# Mutating a minibinder against DNA polymerase III subunit chi

The target was the chi subunit of DNA polymerase III from an unclassified Ferrovum, or possibly one domain of it.

Target sequence: MTRIDFYTHIQDQNLLAQKLIEKAWQQKKTIWVRAANQAQAEAIDLGLWQLHLTSVIPHCLSDDPLAKEVPIVIDAKGLAPWHYDCLVNLHPEQFDYFARFERLLEIVSTDEQDKQFARLRFQHYRNRGFEIYTHNMSRK

Starting design: MSREKSLLLAVLERNFERVARRRAEEDGETLTAEERSNLSDFMKEFVEVAKNKEDVDFDEFFENLEAKYDFPASDEVFRRMAITAYRIIRE

Co-folded model of the target and the binder:
């Protein structure tokens, strides 16, 4: 059953997404990133190429011709995932394919509208009986 | 060069093209077929030099190569991606 973790009070959602992707990659996990829009997907994608990490993280956008050959995919097109280890969600709308994943990582900014949509997603997961862990990052 | 490295470089080349296209669009233009060809030639020479030169100063190498090829993506984002590509090749 999917483990769900909410990271709340996040100032820089894209940076946290990049760090969570790196951590999951180091654990040999596949990652699907559900971005809110194309601009966000492209920012996360470029940010992963620009970071001076200890190793290069193999990733691309979901519409890249080689997308099915890399373990880390960033989607803003609403495609059905083909990786199911870790899901990083930044999209506000409720969705159901999260239940196919081992783990869902929810990133919630300080923006009031983002928080309101996140409460609806939280309730949706809770109503379906998923266990949810919350990490308030306001002091970090 | 390993298959993983070759795959990563192919993905990076498309990201270079995406950045160039965005920069052209910011100026109210489009990335021309000639500019796409110049970028492809840039990438080919970048890989060739990075593989074969042993005492490369990256800053000098990149600046000389960038000046040789005409395309719209000369900025800090492009440079940082080039550093990543250089590490992939030289590692």
């Amino acid at each position: 059953m999917t483990r769900i973790d909410f990271y709340t009070h996040i100032q820089d959602q894209n940076l946290l997404a990049q760090k969570l992707i790196e951590k999951a990659w180091q654990q040999k996990k596949t990652i699907w990133v559900r971005a809110a829009n194309q601009a966000q997907a492209e920012a996360i994608d470029l940010g992963l190429w620009q970071l001076h990490l200890t190793s290069v993280i193999p990733h691309c956008l979901s519409d890249d011709p080689l997308a099915k050959e890399v373990p880390i995919v960033i989607d803003a097109k609403g495609l059905a995932p083909w990786h199911y280890d870790c899901l990083v969600n930044l999209h506000p709308e409720q969705f159901d394919y999260f239940a196919r994943f081992e783990r869902l990582l929810e990133i919630v900014s300080t923006d009031e509208q983002d928080k309101q949509f996140a409460r609806l997603r939280f309730q949706h997961y809770r109503n379906r009986g998923f266990e949810i862990y919350t990490h308030n990052m306001s002091r970090k | 060069m390993s298959r993983e490295k070759s795959l990563l470089l192919a993905v990076l080349e498309r990201n270079f093209e995406r950045v160039a296209r965005r920069r052209a669009e910011e100026d109210g233009e489009t990335l021309t077929a000639e500019e796409r060809s110049n970028l492809s030639d840039f990438m080919k020479e970048f890989v060739e030099v990075a593989k074969n030169k042993e005492d490369v100063d990256f800053d000098e190498f990149f600046e000389n190569l960038e000046a040789k090829y005409d395309f719209p993506a000369s900025d800090e984002v492009f440079r940082r991606m080039a550093i990543t590509a250089y590490r992939i090749i030289r590692e």

The starting design, a 91-residue minibinder, could not be placed reliably on the target. All structures and changes in binding were predictions, not measurements. Each step mutated the best binder so far, called the reference, and was compared with it.

## Step 1: Positions 11 and 19

Val11Thr + Val19Tyr was predicted to diminish binding. On helix 1, one valine became a polar residue of similar size and the other a large aromatic. Neither design had a dependable pose, so contacts could not explain the loss.

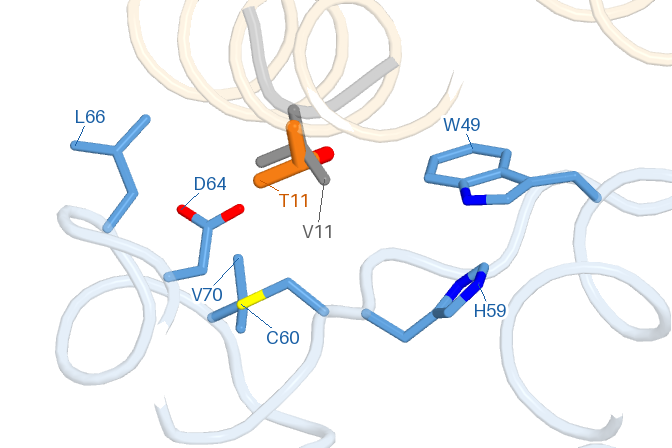
Val11Thr, with the old side chain in gray, the new one in orange and target residues including Trp49, Cys60 and Leu66 in blue. Only one of the repeated predictions is pictured each time, with dashes for its possible hydrogen bonds; the text follows the consensus of the predictions, so the two can differ.

## Step 2: Positions 76 and 84

Glu76Pro + Thr84Ala was also predicted to diminish binding. Both sat on helix 4, which proline might have strained, but the binder's placement remained uncertain and no cause could be assigned.

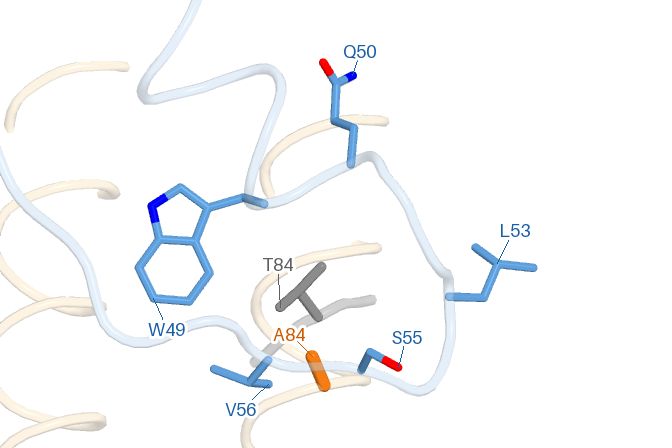
Thr84Ala with target Trp49, Gln50 and Val56.

## Step 3: Positions 14 and 81

Predicted binding diminished with Arg14Tyr + Met81Val. Helix 1 lost a positive charge, and helix 4 traded a flexible side chain for a short, branched one. There was still no trustworthy interface to interpret.

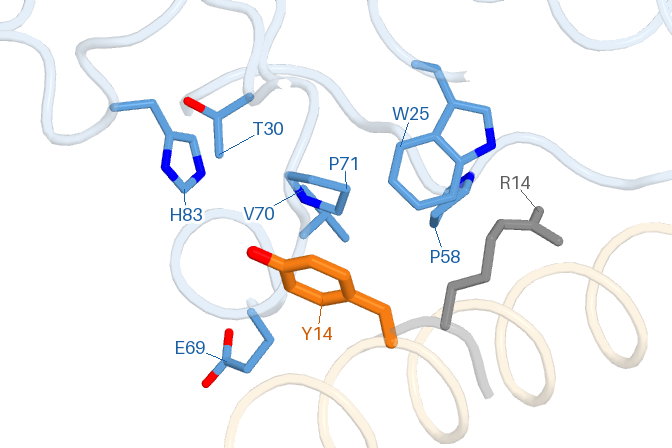
Arg14Tyr, with the old binder overlaid on the new pose, near target Trp25, Pro58 and Glu69.

## Step 4: Positions 7 and 84

Leu7Arg + Thr84Glu was predicted to diminish binding. The pair added charges to helices 1 and 4 without settling the binder on a site, leaving the loss unexplained.

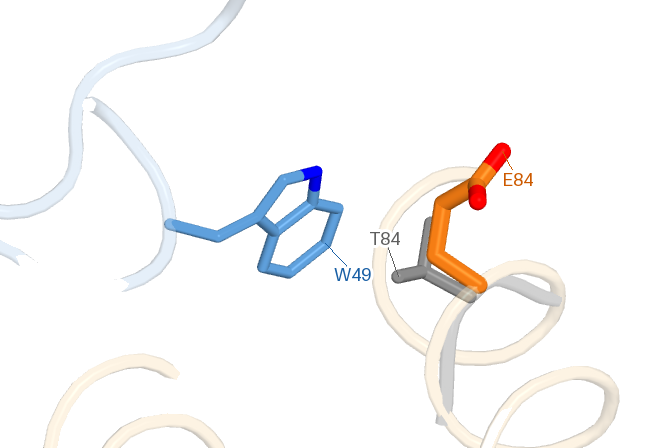
Thr84Glu beside target Trp49, with the old binder overlaid on the new pose.

## Step 5: Positions 7 and 18

Leu7Phe + Arg18Thr diminished predicted binding. Helix 1 gained an aromatic ring and lost a charge, but the pose was too uncertain to show why that hurt. The starting design remained the reference.

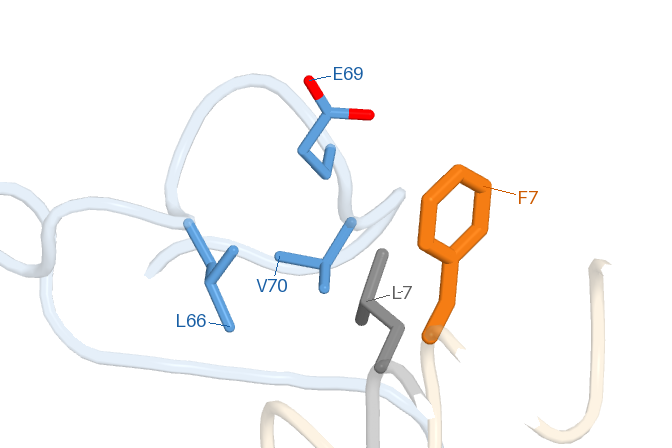
Leu7Phe with target Leu66, Glu69 and Val70.

## Step 6: Positions 15 and 77

Asn15Ser + Val77Thr was predicted to boost binding greatly and became the reference. The binder now took a well-defined pose, with helices 1 and 4 facing the target. Ser15 on helix 1 hydrogen-bonded to target Asp45 and Trp49, while Thr77 on helix 4 rested against target Gln50.

A serine hydroxyl can both donate and accept hydrogen bonds in little space, which may have let the helix approach more closely than asparagine allowed. The mutations came together, however, so neither could take sole credit.

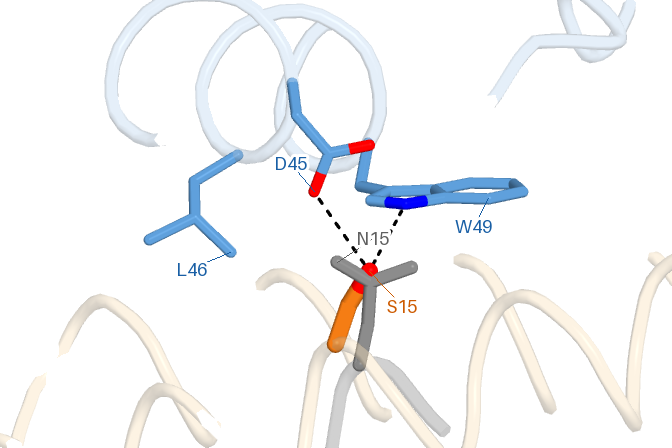
Asn15Ser with target Asp45, Leu46 and Trp49.

## Step 7: Position 56

Val56Ile was predicted to boost binding and was carried forward. This binder loop residue made no persistent contact with the target before or after. The extra methyl group may have improved the binder's own packing, but the interface offered no explanation.

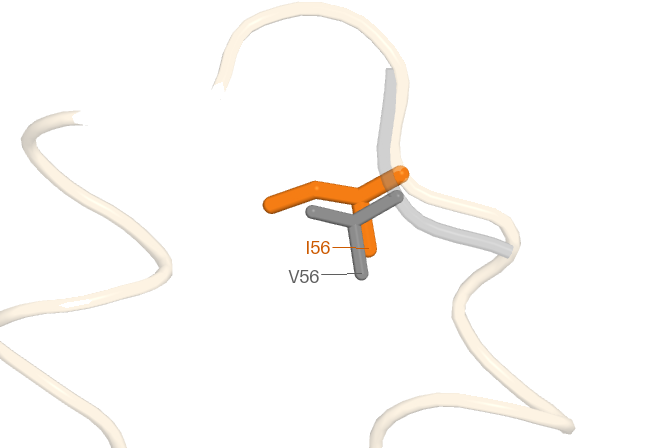
Val56Ile in the binder, with no target residue close enough to draw.

## Step 8: Positions 8 and 11

Leu8Val + Val11Gln was predicted to diminish binding sharply. In the reference, Leu8 lay against target Pro58, and Val11 nestled among target Trp49, Cys60 and Leu66. The mutant lost its defined pose. Shortening one side chain and making the other polar probably undermined this hydrophobic face of helix 1, though their effects were not separated.

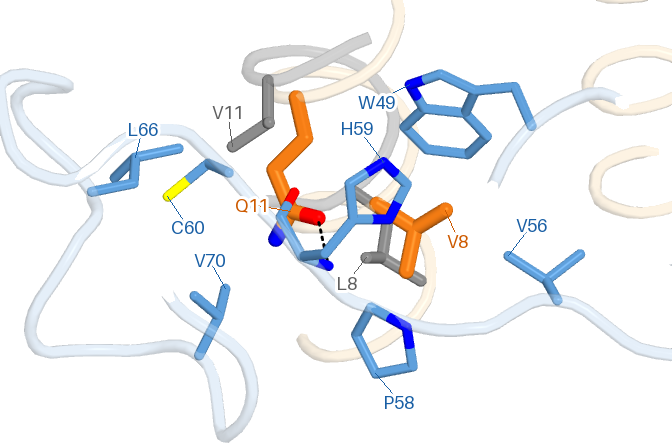
Leu8Val + Val11Gln with target Trp49, Pro58, Cys60 and Leu66.

## Step 9: Positions 18 and 87

Predicted binding diminished greatly with Arg18Tyr + Arg87Gln. On helix 1, Arg18 had formed a salt bridge with target Asp45 and touched target Glu42 and Leu61. On helix 4, Arg87 had hydrogen-bonded to the backbone of target Leu53 and leaned on target Val56. Neither replacement offered arginine's charge or long, flexible reach, which may be why the binder could no longer be placed reliably.

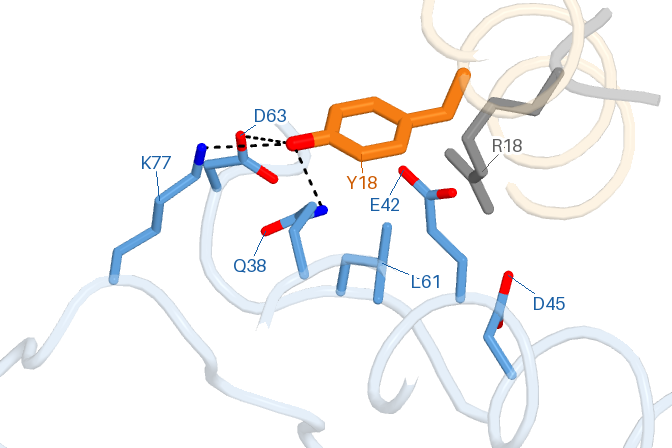
Arg18Tyr with target Glu42, Asp45 and Leu61.

## Step 10: Positions 22 and 87

Arg22Phe + Arg87Tyr was predicted to diminish binding severely. Arg22 on helix 1 had made a salt bridge with target Glu42, which phenylalanine cannot do, and Arg87 had engaged target Leu53 and Val56. The pose again became uncertain, suggesting that an aromatic ring was a poor substitute for at least one of these arginines.

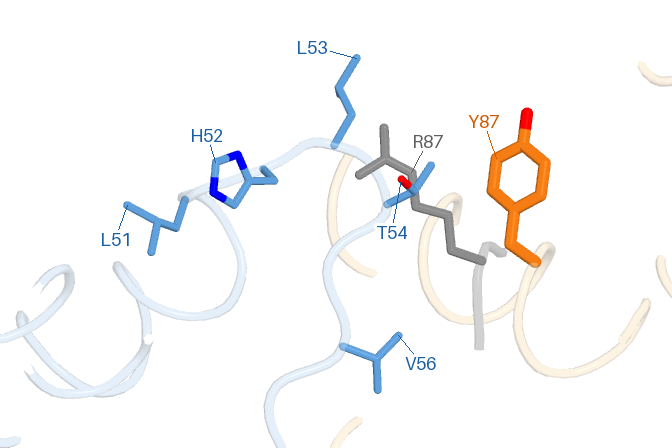
Arg87Tyr with target Leu53, Thr54 and Val56.

## Step 11: Positions 11 and 51

Val11Ile + Lys51Glu was predicted to boost binding, and both mutations entered the reference. Ile11 kept valine's contacts with target Trp49, Cys60 and Leu66 and also reached target Asp64. A slightly larger hydrophobic side chain plausibly filled this patch better. Position 51 on helix 2 had no lasting target contact in either form, but its charge reversal could also have contributed.

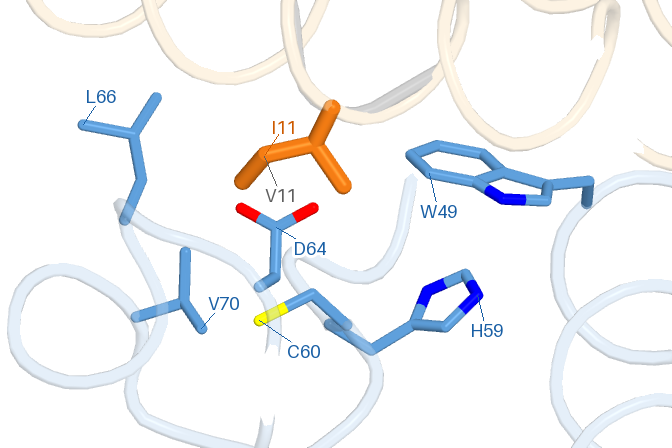
Val11Ile with target Trp49, Cys60, Asp64 and Leu66.

## Step 12: Position 12

Leu12Tyr diminished predicted binding. Both side chains met target Trp49 from helix 1, and the contact changes appeared on helix 4: Thr77 gained target Leu46, while Thr84 lost target Val56. The bulkier ring may have shifted how the two helices sat on the surface.

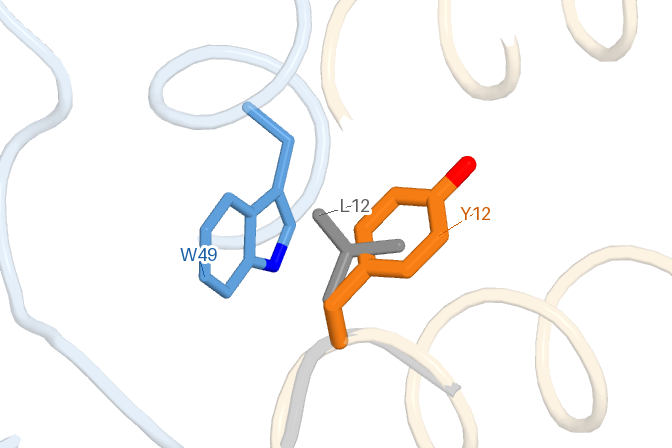
Leu12Tyr beside target Trp49.

## Step 13: Position 30

Thr30Glu left predicted binding essentially unchanged and was not kept. Neither residue at this loop position engaged the target consistently, which probably made the added charge easy to tolerate. Binder Ile11 lost its contact with target Asp64 at no evident cost.

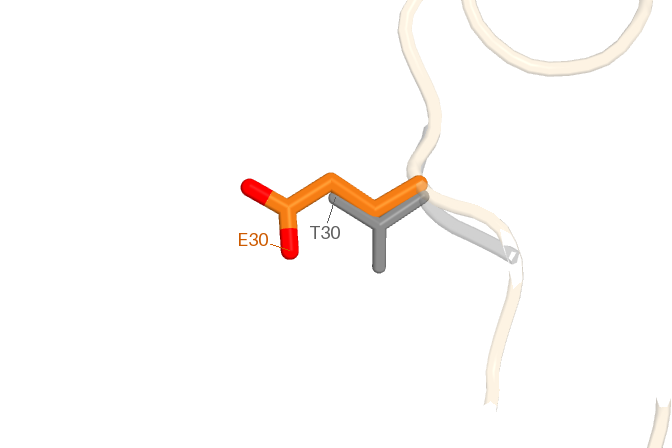
Thr30Glu, with no target residue near enough to show.

## Step 14: Positions 1 and 11

Met1Leu + Ile11Gln was predicted to diminish binding greatly. Gln11 still touched target Trp49 and gained a hydrogen bond to the backbone of target His59, but gave up target Cys60, Asp64 and Leu66. Binder Leu7, Met81 and Thr84 also lost contact with target Glu69, Trp49 and Val56, respectively.

Position 1 formed no stable contact either way, so glutamine was the likelier cause, although it was never tested alone. The new hydrogen bond apparently did not repay the lost packing.

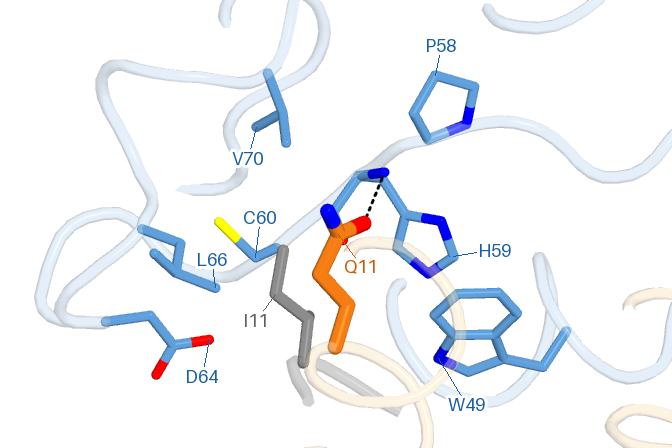
Ile11Gln with target Trp49, His59, Cys60 and Leu66.

## Step 15: Position 77

With Thr77Ile, predicted binding stayed about the same, and the reference kept threonine. Both side chains rested on target Gln50, so the hydroxyl seemed dispensable. Because isoleucine resembles the original valine, this hinted, without proving, that Ser15 had mattered more in step 6.

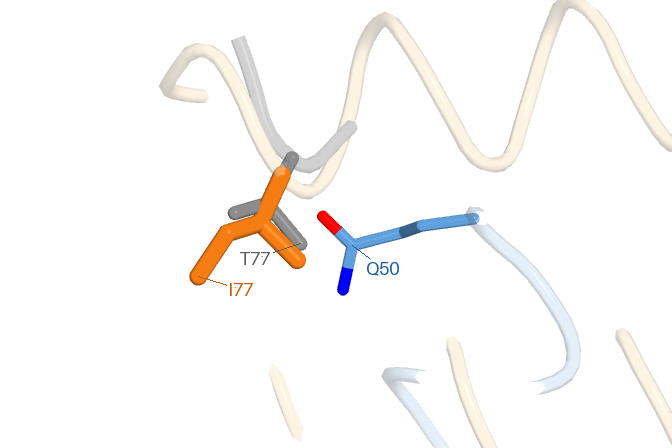
Thr77Ile beside target Gln50.

## Step 16: Position 88

Ile88Gln was predicted to diminish binding sharply. Ile88 on helix 4 had packed against target Val56. Glutamine kept that contact, hydrogen-bonded to the same residue's backbone and reached target Ser55.

Helix 1, however, rearranged its contacts. Leu7 gained target Val70, Leu8 exchanged target Pro58 for target Trp49 and Val56, and Ile11 lost target Cys60 and Asp64. Accommodating the polar amide may have pulled the whole binder into a poorer fit.

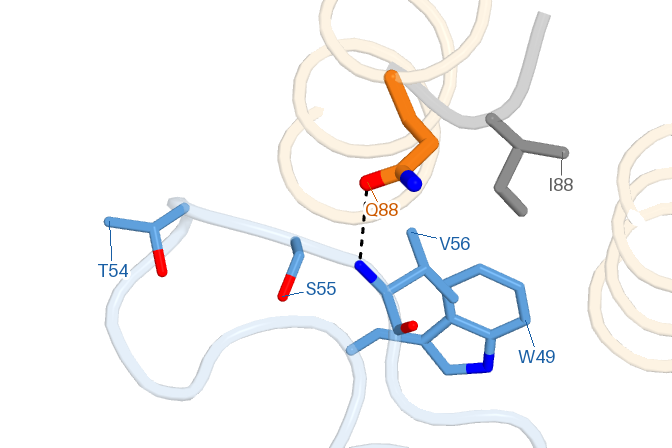
Ile88Gln with target Trp49, Ser55 and Val56.

## Step 17: Position 15

Ser15Trp greatly diminished predicted binding. Tryptophan spread across target Glu42, Asp45 and Leu46 and kept a hydrogen bond to that aspartate, but lost the one to target Trp49. Nearby, binder Arg18 lost its salt bridge with target Asp45 and its contact with target Glu42, and binder Ile11 parted from target Asp64.

New contacts from binder Leu8 and Thr77 did not compensate. The large ring probably crowded a polar network in which serine had left room for Arg18.

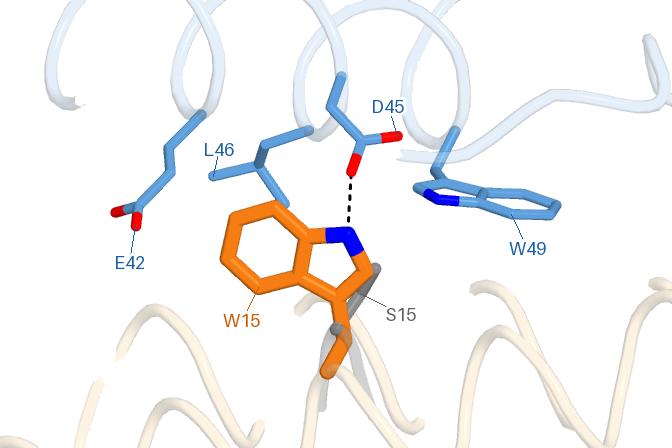
Ser15Trp with target Glu42, Asp45, Leu46 and Trp49.

## Step 18: Positions 18 and 81

Arg18Trp + Met81Val was predicted to diminish binding severely, and no reliable pose remained. Tryptophan could not reproduce Arg18's salt bridge with target Asp45. On helix 4, valine was perhaps too short to reach target Leu46 and Trp49 as Met81 had. Either mutation, or both, could have been responsible.

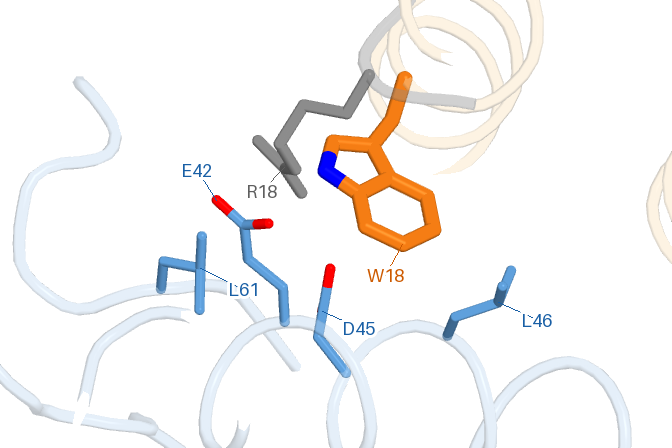
Arg18Trp with target Glu42, Asp45, Leu46 and Leu61.

## Step 19: Positions 19 and 87

Val19Thr + Arg87Glu was predicted to diminish binding and was dropped. Val19 had packed against target Leu46, which the more polar threonine only grazed. Glutamate, a hydrogen-bond acceptor, could not replace Arg87 as a donor to the backbone of target Leu53 and made no persistent contact. Either loss could have mattered. Elsewhere, binder Thr77 gained target Leu46 and binder Ile11 lost target Asp64.

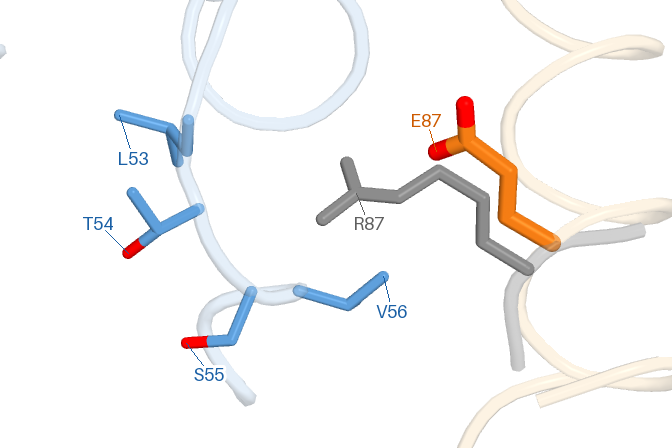
Arg87Glu with target Leu53, Thr54, Ser55 and Val56.

## The final design

The best design came from step 11 and carried Val11Ile + Asn15Ser + Lys51Glu + Val56Ile + Val77Thr. Together, these mutations were predicted to boost binding greatly over the start, with a confidently modelled interface.

Final sequence: MSREKSLLLAILERSFERVARRRAEEDGETLTAEERSNLSDFMKEFVEVAENKEDIDFDEFFENLEAKYDFPASDETFRRMAITAYRIIRE

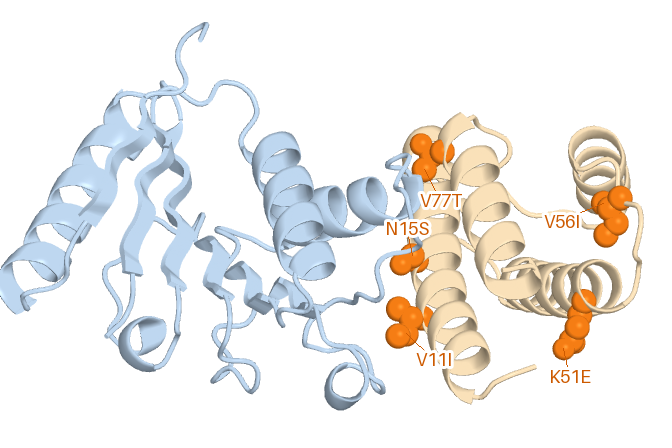
The final complex, with the target in pale blue, the binder in pale orange and side chains that differ from the start as orange spheres.

## What this target wants from a binder

The predictions favored two helices meeting around target Trp49. On helix 1, aliphatic side chains at positions 7, 8, 11, 12 and 19 covered a surface that included target Leu46, Trp49, Pro58, Cys60 and Leu66. Beside them, a small hydrogen-bonding serine at 15 and an arginine at 18 shared target Asp45, while Arg14 paired with target Asp64.

On helix 4, the favored design placed hydrophobic Met81 on target Leu46 and Trp49, and Ile88 on target Val56. Binder Thr84 and Arg87 hydrogen-bonded to the target backbone at Trp49 and Leu53, respectively. Position 77 accepted either threonine or isoleucine.

Single mutations argued against large aromatics at binder positions 12 and 15 and against glutamine at 88. Paired mutations argued, less directly, against a polar residue at 11 and against replacing the arginines at 18 and 87. Overall, the predictions favored preserving snug hydrophobic packing and the polar network at target Asp45 over adding bulk or hydrogen bonds at their expense.